# Reshaping a helical minibinder against an HRDC domain-containing protein

The surface covered by the binder was largely helical, with a hydrophobic middle of isoleucine, valine, methionine and phenylalanine side chains and a scattering of charges around the edge. It belonged to an HRDC domain-containing protein from Synergistota, of which this sequence may be a single domain.

Target: MTASRESKGPTAKRIRRSPELLIKELDTKMKKLEERIYKKNKDAVHYIGAAILKRANFDFSSFTHEDLEAVQNMTPRGEAMITEIIKKANQS

The binder began as a 65-residue design that laid two helices across that surface.

Starting design: MTEAEKEIVLLYIYMHDRIIRMYFRRIRRASSRRERRRIWRALMKVLRELYKRFMEMIREERARQ

The predicted pose of the binder on its target:
């Protein structure tokens, strides 16, 4: 009895797991799958956003490093437009 | 690309990133699959309106040239 419960290298693999432990392992795998789906959907939305720029045929070679870094700054104009856009989207 | 067009593109990139971060934070906090679906639909509506607004601003700016 006691010898079969040792947790060592290969012999640890012979320990039979309880149903409660197996349920926890399944839950962990489900959460990992949901995270992968979340990342895939996030990547897809970013891809579509970039495709809109390509549809507009922009030449990005004219952008400087400083210009691209500025995109992360919040500005009053950007926030005001976001509010207007959200409001308009909800009115449809 | 003119400076005015560059400004519009930078503004679009800012807004797109900001909106995505806002809605994905809500999606991660959602407690149910139904709520996540609802937030996803709201995001798609907002992004569609953003894309319409961006293309409108670009067309108007190019017409001034």
């Amino acid at each position: 009895m006691t010898a079969s419960r040792e947790s060592k290298g290969p012999t640890a693999k012979r320990i039979r797991r309880s149903p409660e432990l197996l349920i926890k392992e399944l839950d962990t795998k489900m959460k990992k799958l949901e995270e992968r789906i979340y990342k895939k959907n996030k990547d897809a939305v970013h891809y579509i956003g970039a495709a809109i720029l390509k549809r507009a045929n922009f030449d990005f070679s004219s952008f400087t490093h400083e210009d691209l870094e500025a995109v992360q700054n919040m500005t009053p104009r950007g926030e005001a437009m976001i509010t207007e856009i959200i409001k308009k989207a909800n009115q449809s | 690309m003119t400076e005015a067009e560059k400004e519009i593109v930078l503004l679009y990139i800012y807004m797109h990133d900001r909106i995505i971060r806002m809605y994905f934070r809500r999606i991660r906090r959602a407690s149910s699959r139904r709520e996540r679906r609802r937030i996803w639909r709201a995001l798609m509506k907002v992004l569609r309106e953003l894309y319409k607004r961006f293309m409108e601003m670009i067309r108007e700016e190019r017409a001034r040239q």

In each round, a script made substitutions in the current lead, the best binder up to that point. All structures and binding outcomes were predictions, with no experiment behind them.

## Round 1: p.His16Tyr

His16, in the binder's first helix, rested against target Gly49. The thing to know about p.His16Tyr is that it strengthened the predicted interaction, and the variant became the current lead.

Tyr16 kept that contact, reached target Val45 and His46, and hydrogen-bonded to His46 and the Val45 backbone. Glycine leaves an open patch on a helix, which the longer ring probably covered better.

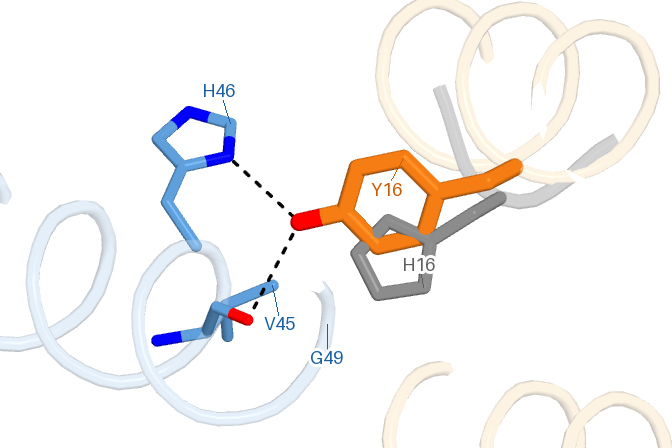
p.His16Tyr beside target Val45, His46 and Gly49, with the old side chain gray, the new one orange and target residues blue. In every panel, a dashed line is a polar contact in that particular model; the discussion ignores those that don't recur across predictions.

## Round 2: p.Tyr14Phe, p.Ile19Ala, p.Glu49Ile

Binder Tyr14 lay along the target from Val71 to Glu79, hydrogen-bonding to the latter; Ile19 touched target Ile82, and Glu49 paired with target Lys88. The binder bearing these substitutions was predicted to engage the target far less tightly than the current lead.

Phe14 lost the hydrogen bond and its contacts with target Val71 and Met74, Ala19 scarcely reached Ile82, and Ile49 packed without a salt bridge. Any of these losses could have contributed.

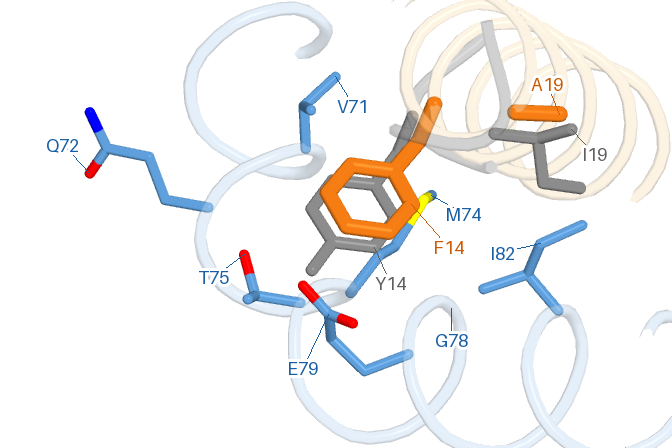
p.Tyr14Phe and p.Ile19Ala with target Val71, Met74, Glu79 and Ile82.

## Round 3: p.Tyr16His, p.Trp40Phe, p.Tyr51Phe

Binder Tyr16 bonded to target Val45 and His46. On the second helix, Trp40 met target Tyr38, Asn41 and Lys42, and Tyr51 covered target Ile48, Gly49 and Ile52. With these substitutions, predicted binding suffered.

His16 retained only Gly49, Phe40 shifted to Asn41 and Val45, and Phe51 kept only Ile52. Undoing the first round's gain plausibly explained part of the decline.

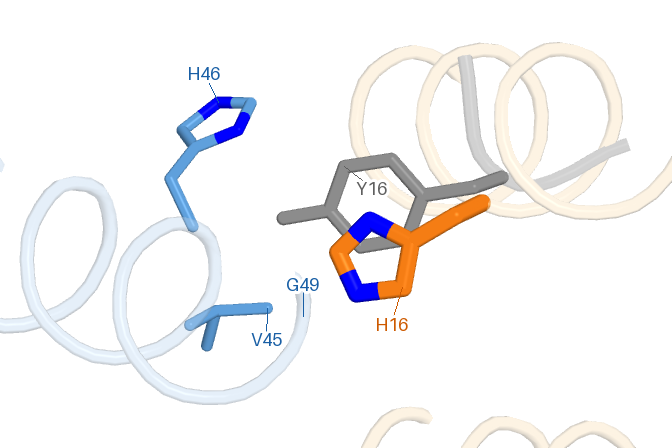
p.Tyr16His with target Val45, His46 and Gly49.

## Round 4: p.Leu10Met, p.Leu11Arg, p.Tyr12Glu

Binder Leu10 touched target Phe63, Asp67 and Val71; Leu11 met target Met74, Arg77 and Met81; Tyr12 contacted target Leu53 and the Gly49 backbone. Put simply, these substitutions made the modelled binder stick far less tightly.

It could not be placed reliably on the target. Introducing charges against largely hydrophobic partners was a likely cause.

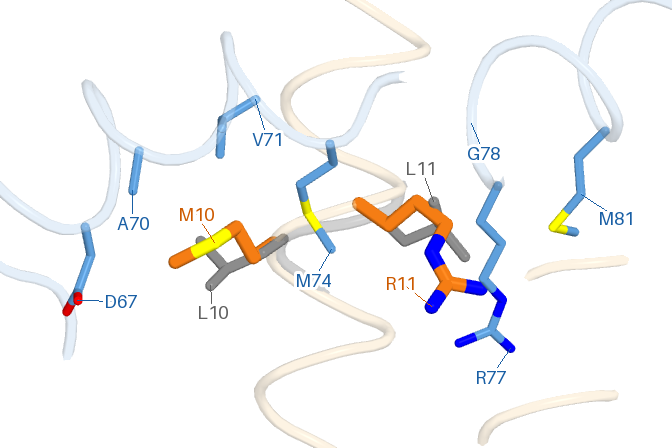
p.Leu10Met and p.Leu11Arg, superimposed on the earlier design's pose, near target Asp67, Val71, Met74, Arg77 and Met81.

## Round 5: p.Leu11Trp, p.Ile20Gln, p.Trp40Gly

Binder Leu11 sat among target Met74, Arg77 and Met81, Ile20 grazed target Val45 and His46, and Trp40 lay against target Tyr38, Asn41 and Lys42. What mattered about this combination was that it greatly weakened the predicted interaction.

No dependable binding arrangement emerged. Crowding at binder position 11, or replacing a large ring with helix-destabilizing glycine, might have been responsible.

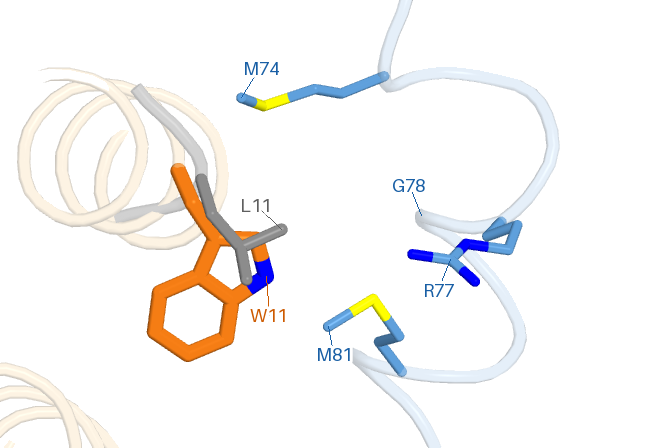
p.Leu11Trp with target Met74, Arg77, Gly78 and Met81.

## Round 6: p.Tyr14Val, p.Glu49Lys, p.Met55Val

Binder Tyr14 bonded to target Glu79, Glu49 paired with target Lys88, and Met55 brushed target Ile52, Arg55 and Ala56. The resulting binder was expected to engage the target much less tightly than the current lead.

Val14 reached only target Val71, Lys49 put a positive charge beside Lys88, and Val55 made no lasting contact. As in round 2, losing both the tyrosine's interactions and the salt bridge probably hurt.

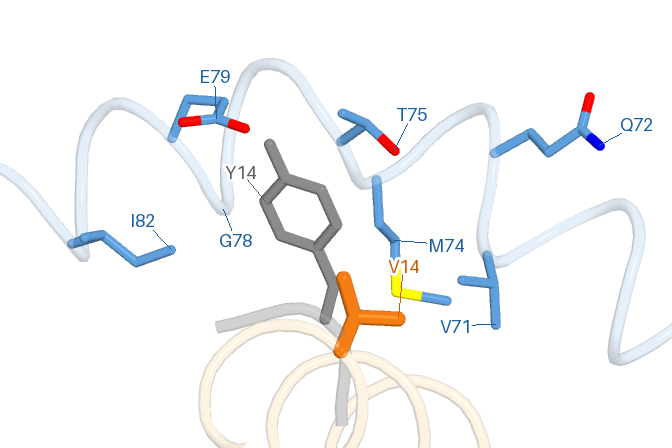
p.Tyr14Val with target Val71, Met74, Thr75, Gly78 and Glu79.

## Round 7: p.Leu10Tyr, p.Tyr12Phe, p.Met55Glu

Binder Leu10 touched target Phe63, Asp67 and Val71, Tyr12 met target Leu53 and bonded to the Gly49 backbone, and Met55 skimmed the surface around target Arg55. On this occasion predicted binding improved, and all three substitutions were carried forward.

Tyr10 hydrogen-bonded to Asp67 and spread over target Ala70, Val71 and Met74. Phe12 nestled against target Ile52 and Leu53, while Glu55 formed a salt bridge with Arg55. Each seemed chemically suited to its neighbours, though none was tested alone.

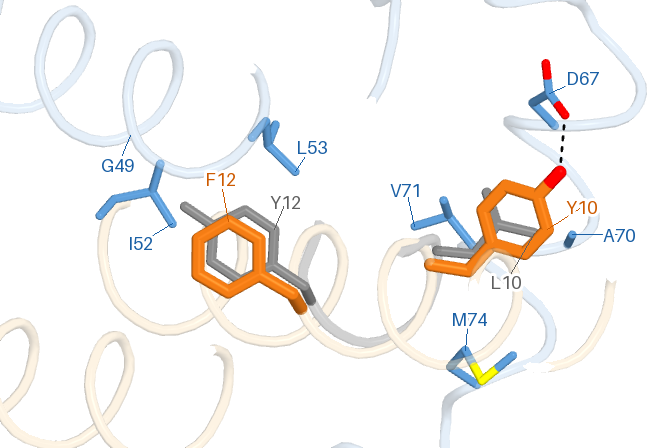
p.Leu10Tyr and p.Tyr12Phe with target Ile52, Leu53, Asp67, Ala70, Val71 and Met74.

## Round 8: p.Leu11Ala, p.Arg28Asp, p.Arg33His

Binder Leu11 contacted target Met74, Arg77 and Met81, while Arg28 and Arg33 paired with target Glu35 and Glu34, respectively. In short, the substitutions made the binder stick less tightly in the prediction.

Ala11 kept only Met81, Asp28 hydrogen-bonded to target Tyr38, and His33 hardly reached Glu34. Thinner packing and the loss of both salt bridges probably outweighed the new bond.

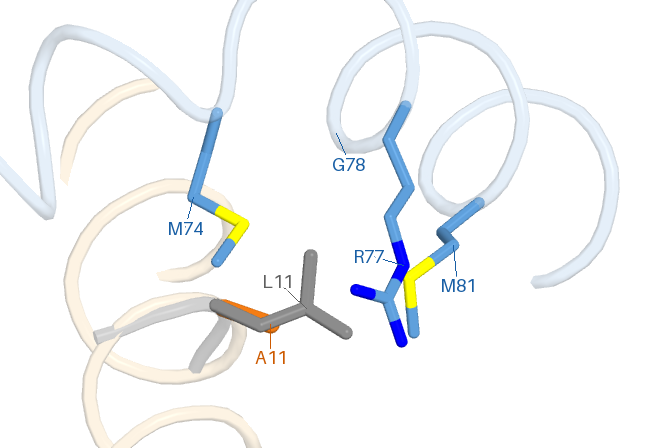
p.Leu11Ala with target Met74, Arg77, Gly78 and Met81.

## Round 9: p.Phe54Leu

Phe54, on the binder's second helix, covered target Ile52 and Ala56. The point about p.Phe54Leu is that, by itself, it sharply weakened the computed interaction.

Leu54 touched only Ile52, and the distant bridge from binder Arg28 to target Glu35 also disappeared. Hydrophobicity alone was apparently insufficient without the ring's breadth.

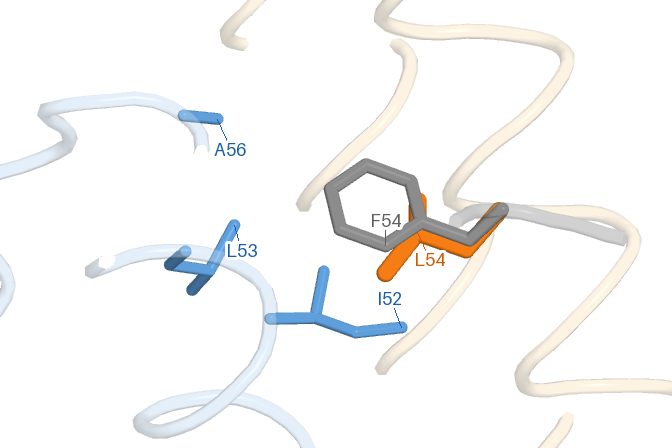
p.Phe54Leu with target Ile52, Leu53 and Ala56.

## Round 10: p.Arg25Asp

Arg25, in the binder's first helix, had no consistent target partner. The binder bearing p.Arg25Asp was predicted to engage about as tightly as the current lead, and was not kept.

Asp25 found no partner either, which probably explained why reversing the charge mattered so little.

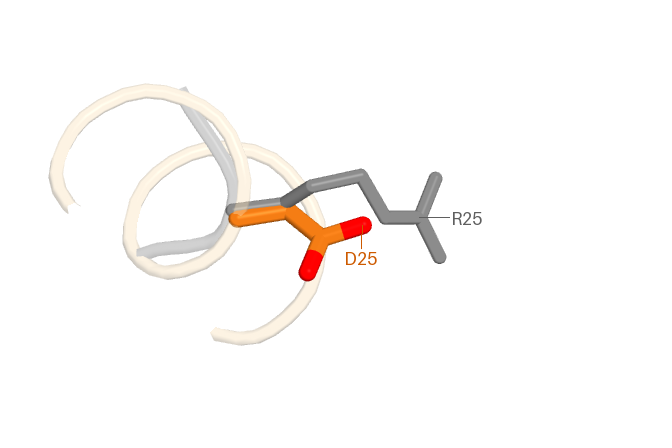
p.Arg25Asp, with no target residue near enough to draw.

## Round 11: p.Arg33Val, p.Trp40Asp, p.Val46Trp

Along the binder's second helix, Arg33 paired with target Glu34, Trp40 met target Tyr38 and Asn41, and Val46 touched target Ile86 and Ala89. As for this set, predicted binding suffered badly.

Val33 and Asp40 lost their hold on the target, and Trp46, despite its size, contacted only Ile86. The helix had likely lost useful anchors.

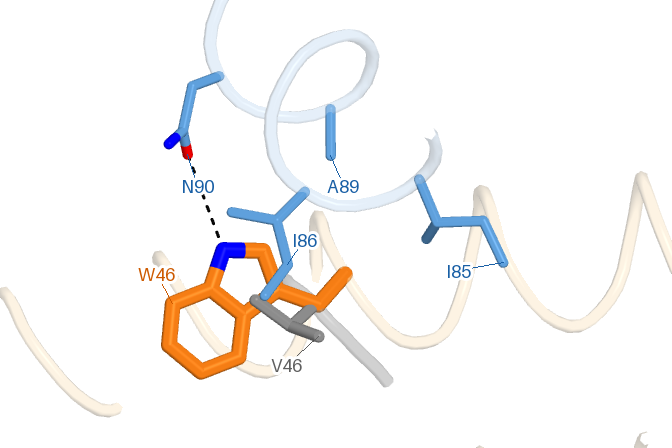
p.Val46Trp with target Ile85, Ile86, Ala89 and Asn90.

## Round 12: p.Ile19Val, p.Trp40Ser, p.Val46Met

Binder Ile19 leaned on target Ile82, Trp40 on target Tyr38 and Asn41, and Val46 on target Ile86 and Ala89. Put simply, this trio made the modelled binder stick much less tightly.

Val19 retained Ile82 and Met46 met target Ile85 and Ile86, but Ser40 made no stable contact. The missing tryptophan was a reasonable suspect, although its effect was not isolated.

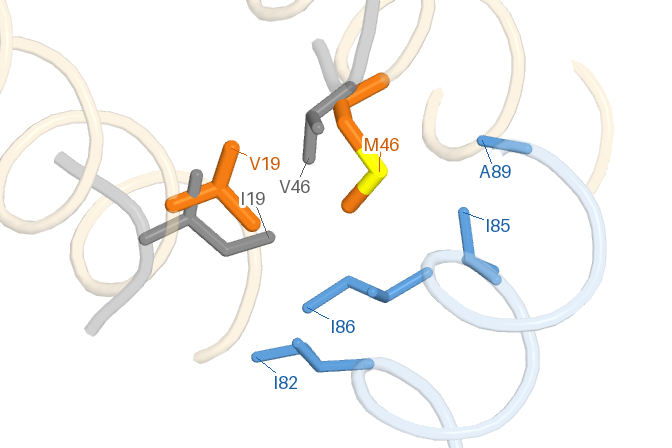
p.Val46Met and p.Ile19Val with target Ile82, Ile85, Ile86 and Ala89.

## Round 13: p.Glu7Tyr, p.Arg28Asn, p.Arg62His

Binder Glu7 and Arg28 formed salt bridges with target Arg77 and Glu35, respectively, and binder Arg62 bonded to the target's Ala56 backbone. The thing to know here is that the predicted interaction weakened greatly.

Tyr7 hydrogen-bonded to Arg77 and Asn28 to target Tyr38, while His62 disengaged. Neutral hydrogen bonds may have been poor replacements for charge pairs.

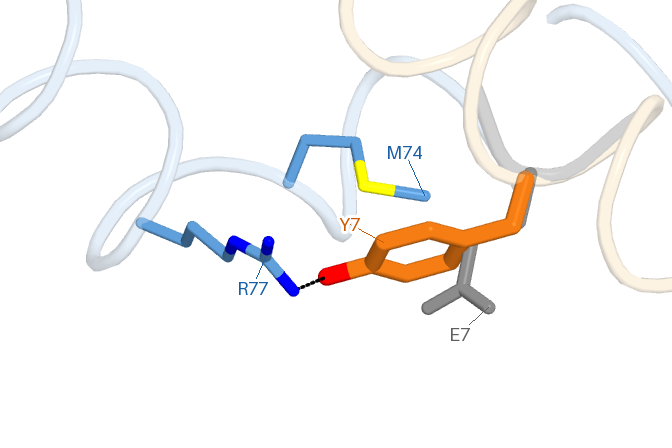
p.Glu7Tyr with target Met74 and Arg77.

## Round 14: p.Tyr10Met, p.Met57Arg, p.Arg62Thr

Binder Tyr10 bonded to target Asp67, Met57 rested on target Met81, and Arg62 held the target's Ala56 backbone. With these substitutions, the binder was predicted to engage far less tightly than the current lead.

Met10 touched target Phe63 and Val71 without the hydrogen bond, Arg57 only grazed Met81, and Thr62 had no regular partner. The separate losses probably added up.

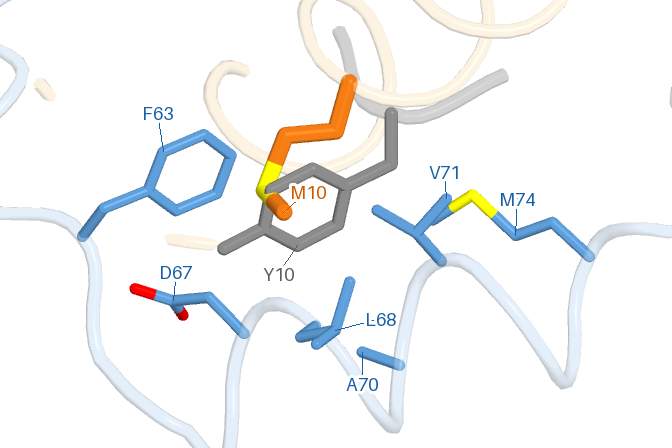
p.Tyr10Met with target Phe63, Asp67, Ala70, Val71 and Met74.

## Round 15: p.Ile8Leu

Ile8, in the binder's first helix, made no sustained target contact. On the matter of p.Ile8Leu, predicted binding was essentially unaffected, and the current lead stood.

Leu8 merely brushed target Arg77, presumably too lightly to matter.

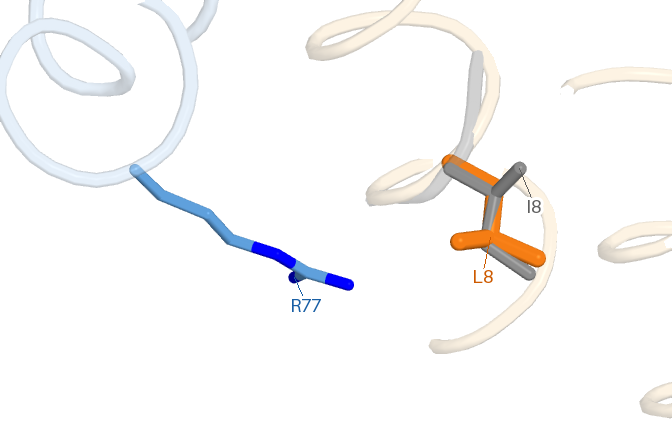
p.Ile8Leu with target Arg77.

## Round 16: p.Tyr16His, p.Phe54Leu, p.Glu55Met

Binder Tyr16 bonded to target Val45 and His46, Phe54 covered target Ile52 and Ala56, and Glu55 paired with target Arg55. In plain terms, the substitutions loosened the binder's predicted grip.

His16 touched target Val45 and Gly49 without hydrogen bonds, Leu54 scarcely met Ile52, and Met55 lost the bridge. These losses fitted a decline, but did not explain why it was milder than with p.Phe54Leu alone.

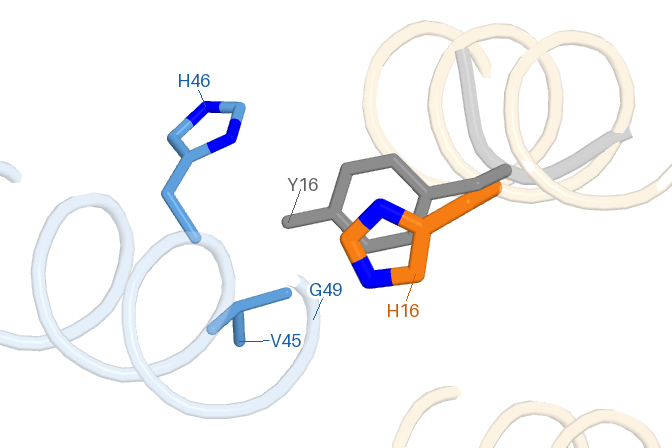
p.Tyr16His beside target Val45, His46 and Gly49.

## Round 17: p.Arg18Lys, p.Ile20Thr, p.Tyr51Ala

Binder Arg18 paired with target Glu79 and touched Ile82, Ile20 met target Val45, and Tyr51 covered target Ile48 and Ile52. The thing to know about this set is that it strengthened the predicted interaction, giving a new lead.

Lys18 and Thr20 kept their predecessors' partners, and Ala51 retained only Ile52. Binder Tyr16 gained a hydrogen bond to the target's Gly49 backbone and lost its bond to His46. Smaller side chains may have let the helices settle, but the contacts did not clearly explain the gain.

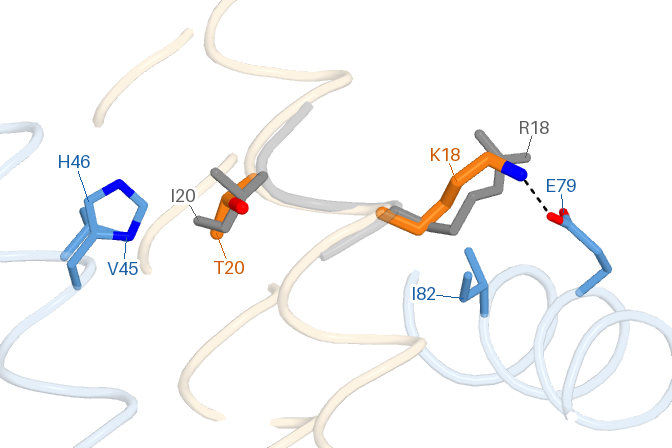
p.Arg18Lys and p.Ile20Thr with target Val45, His46, Glu79 and Ile82.

## The final design and what the target wants

The round 17 design was the best overall, with far better predicted binding than the start. It carried p.Leu10Tyr, p.Tyr12Phe, p.His16Tyr, p.Arg18Lys, p.Ile20Thr, p.Tyr51Ala and p.Met55Glu.

Final design: MTEAEKEIVYLFIYMYDKITRMYFRRIRRASSRRERRRIWRALMKVLRELAKRFEEMIREERARQ

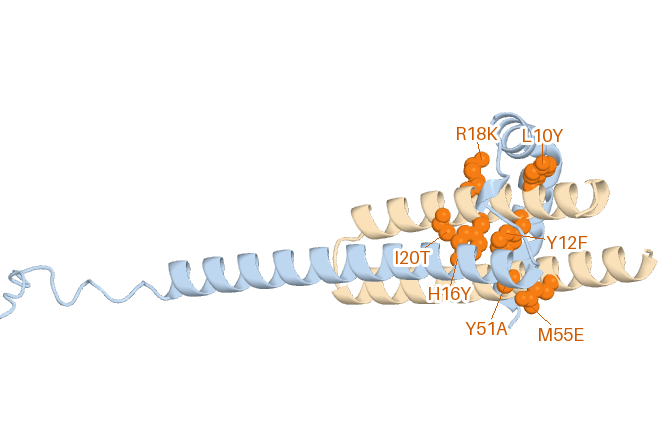
The final complex, with the target pale blue, the binder pale orange and side chains that differ from the start as orange spheres.

The predictions most directly favored two aromatic binder residues, each tested alone: Tyr16, packing and hydrogen-bonding around target Val45 and Gly49, and Phe54, spanning target Ile52 and Ala56. Combined substitutions also pointed to binder Tyr10 and Tyr14, whose hydroxyls could reach target Asp67 and Glu79, and to binder Trp40 against target Tyr38 and Asn41. The favored designs kept hydrophobic side chains at binder positions 11, 12, 19 and 46.

Around the edge, the predictions leaned toward complementary charges: binder Glu7, Glu49 and Glu55 opposite target Arg77, Lys88 and Arg55, and positive side chains at binder positions 18, 28 and 33 opposite target Glu79, Glu35 and Glu34. They disfavored variants that shrank the aromatic anchors, put charges against hydrophobic patches or removed those pairings. Bulk was not needed everywhere, since the best design had small residues at binder positions 20 and 51, and positions 8 and 25 tolerated the substitutions tried.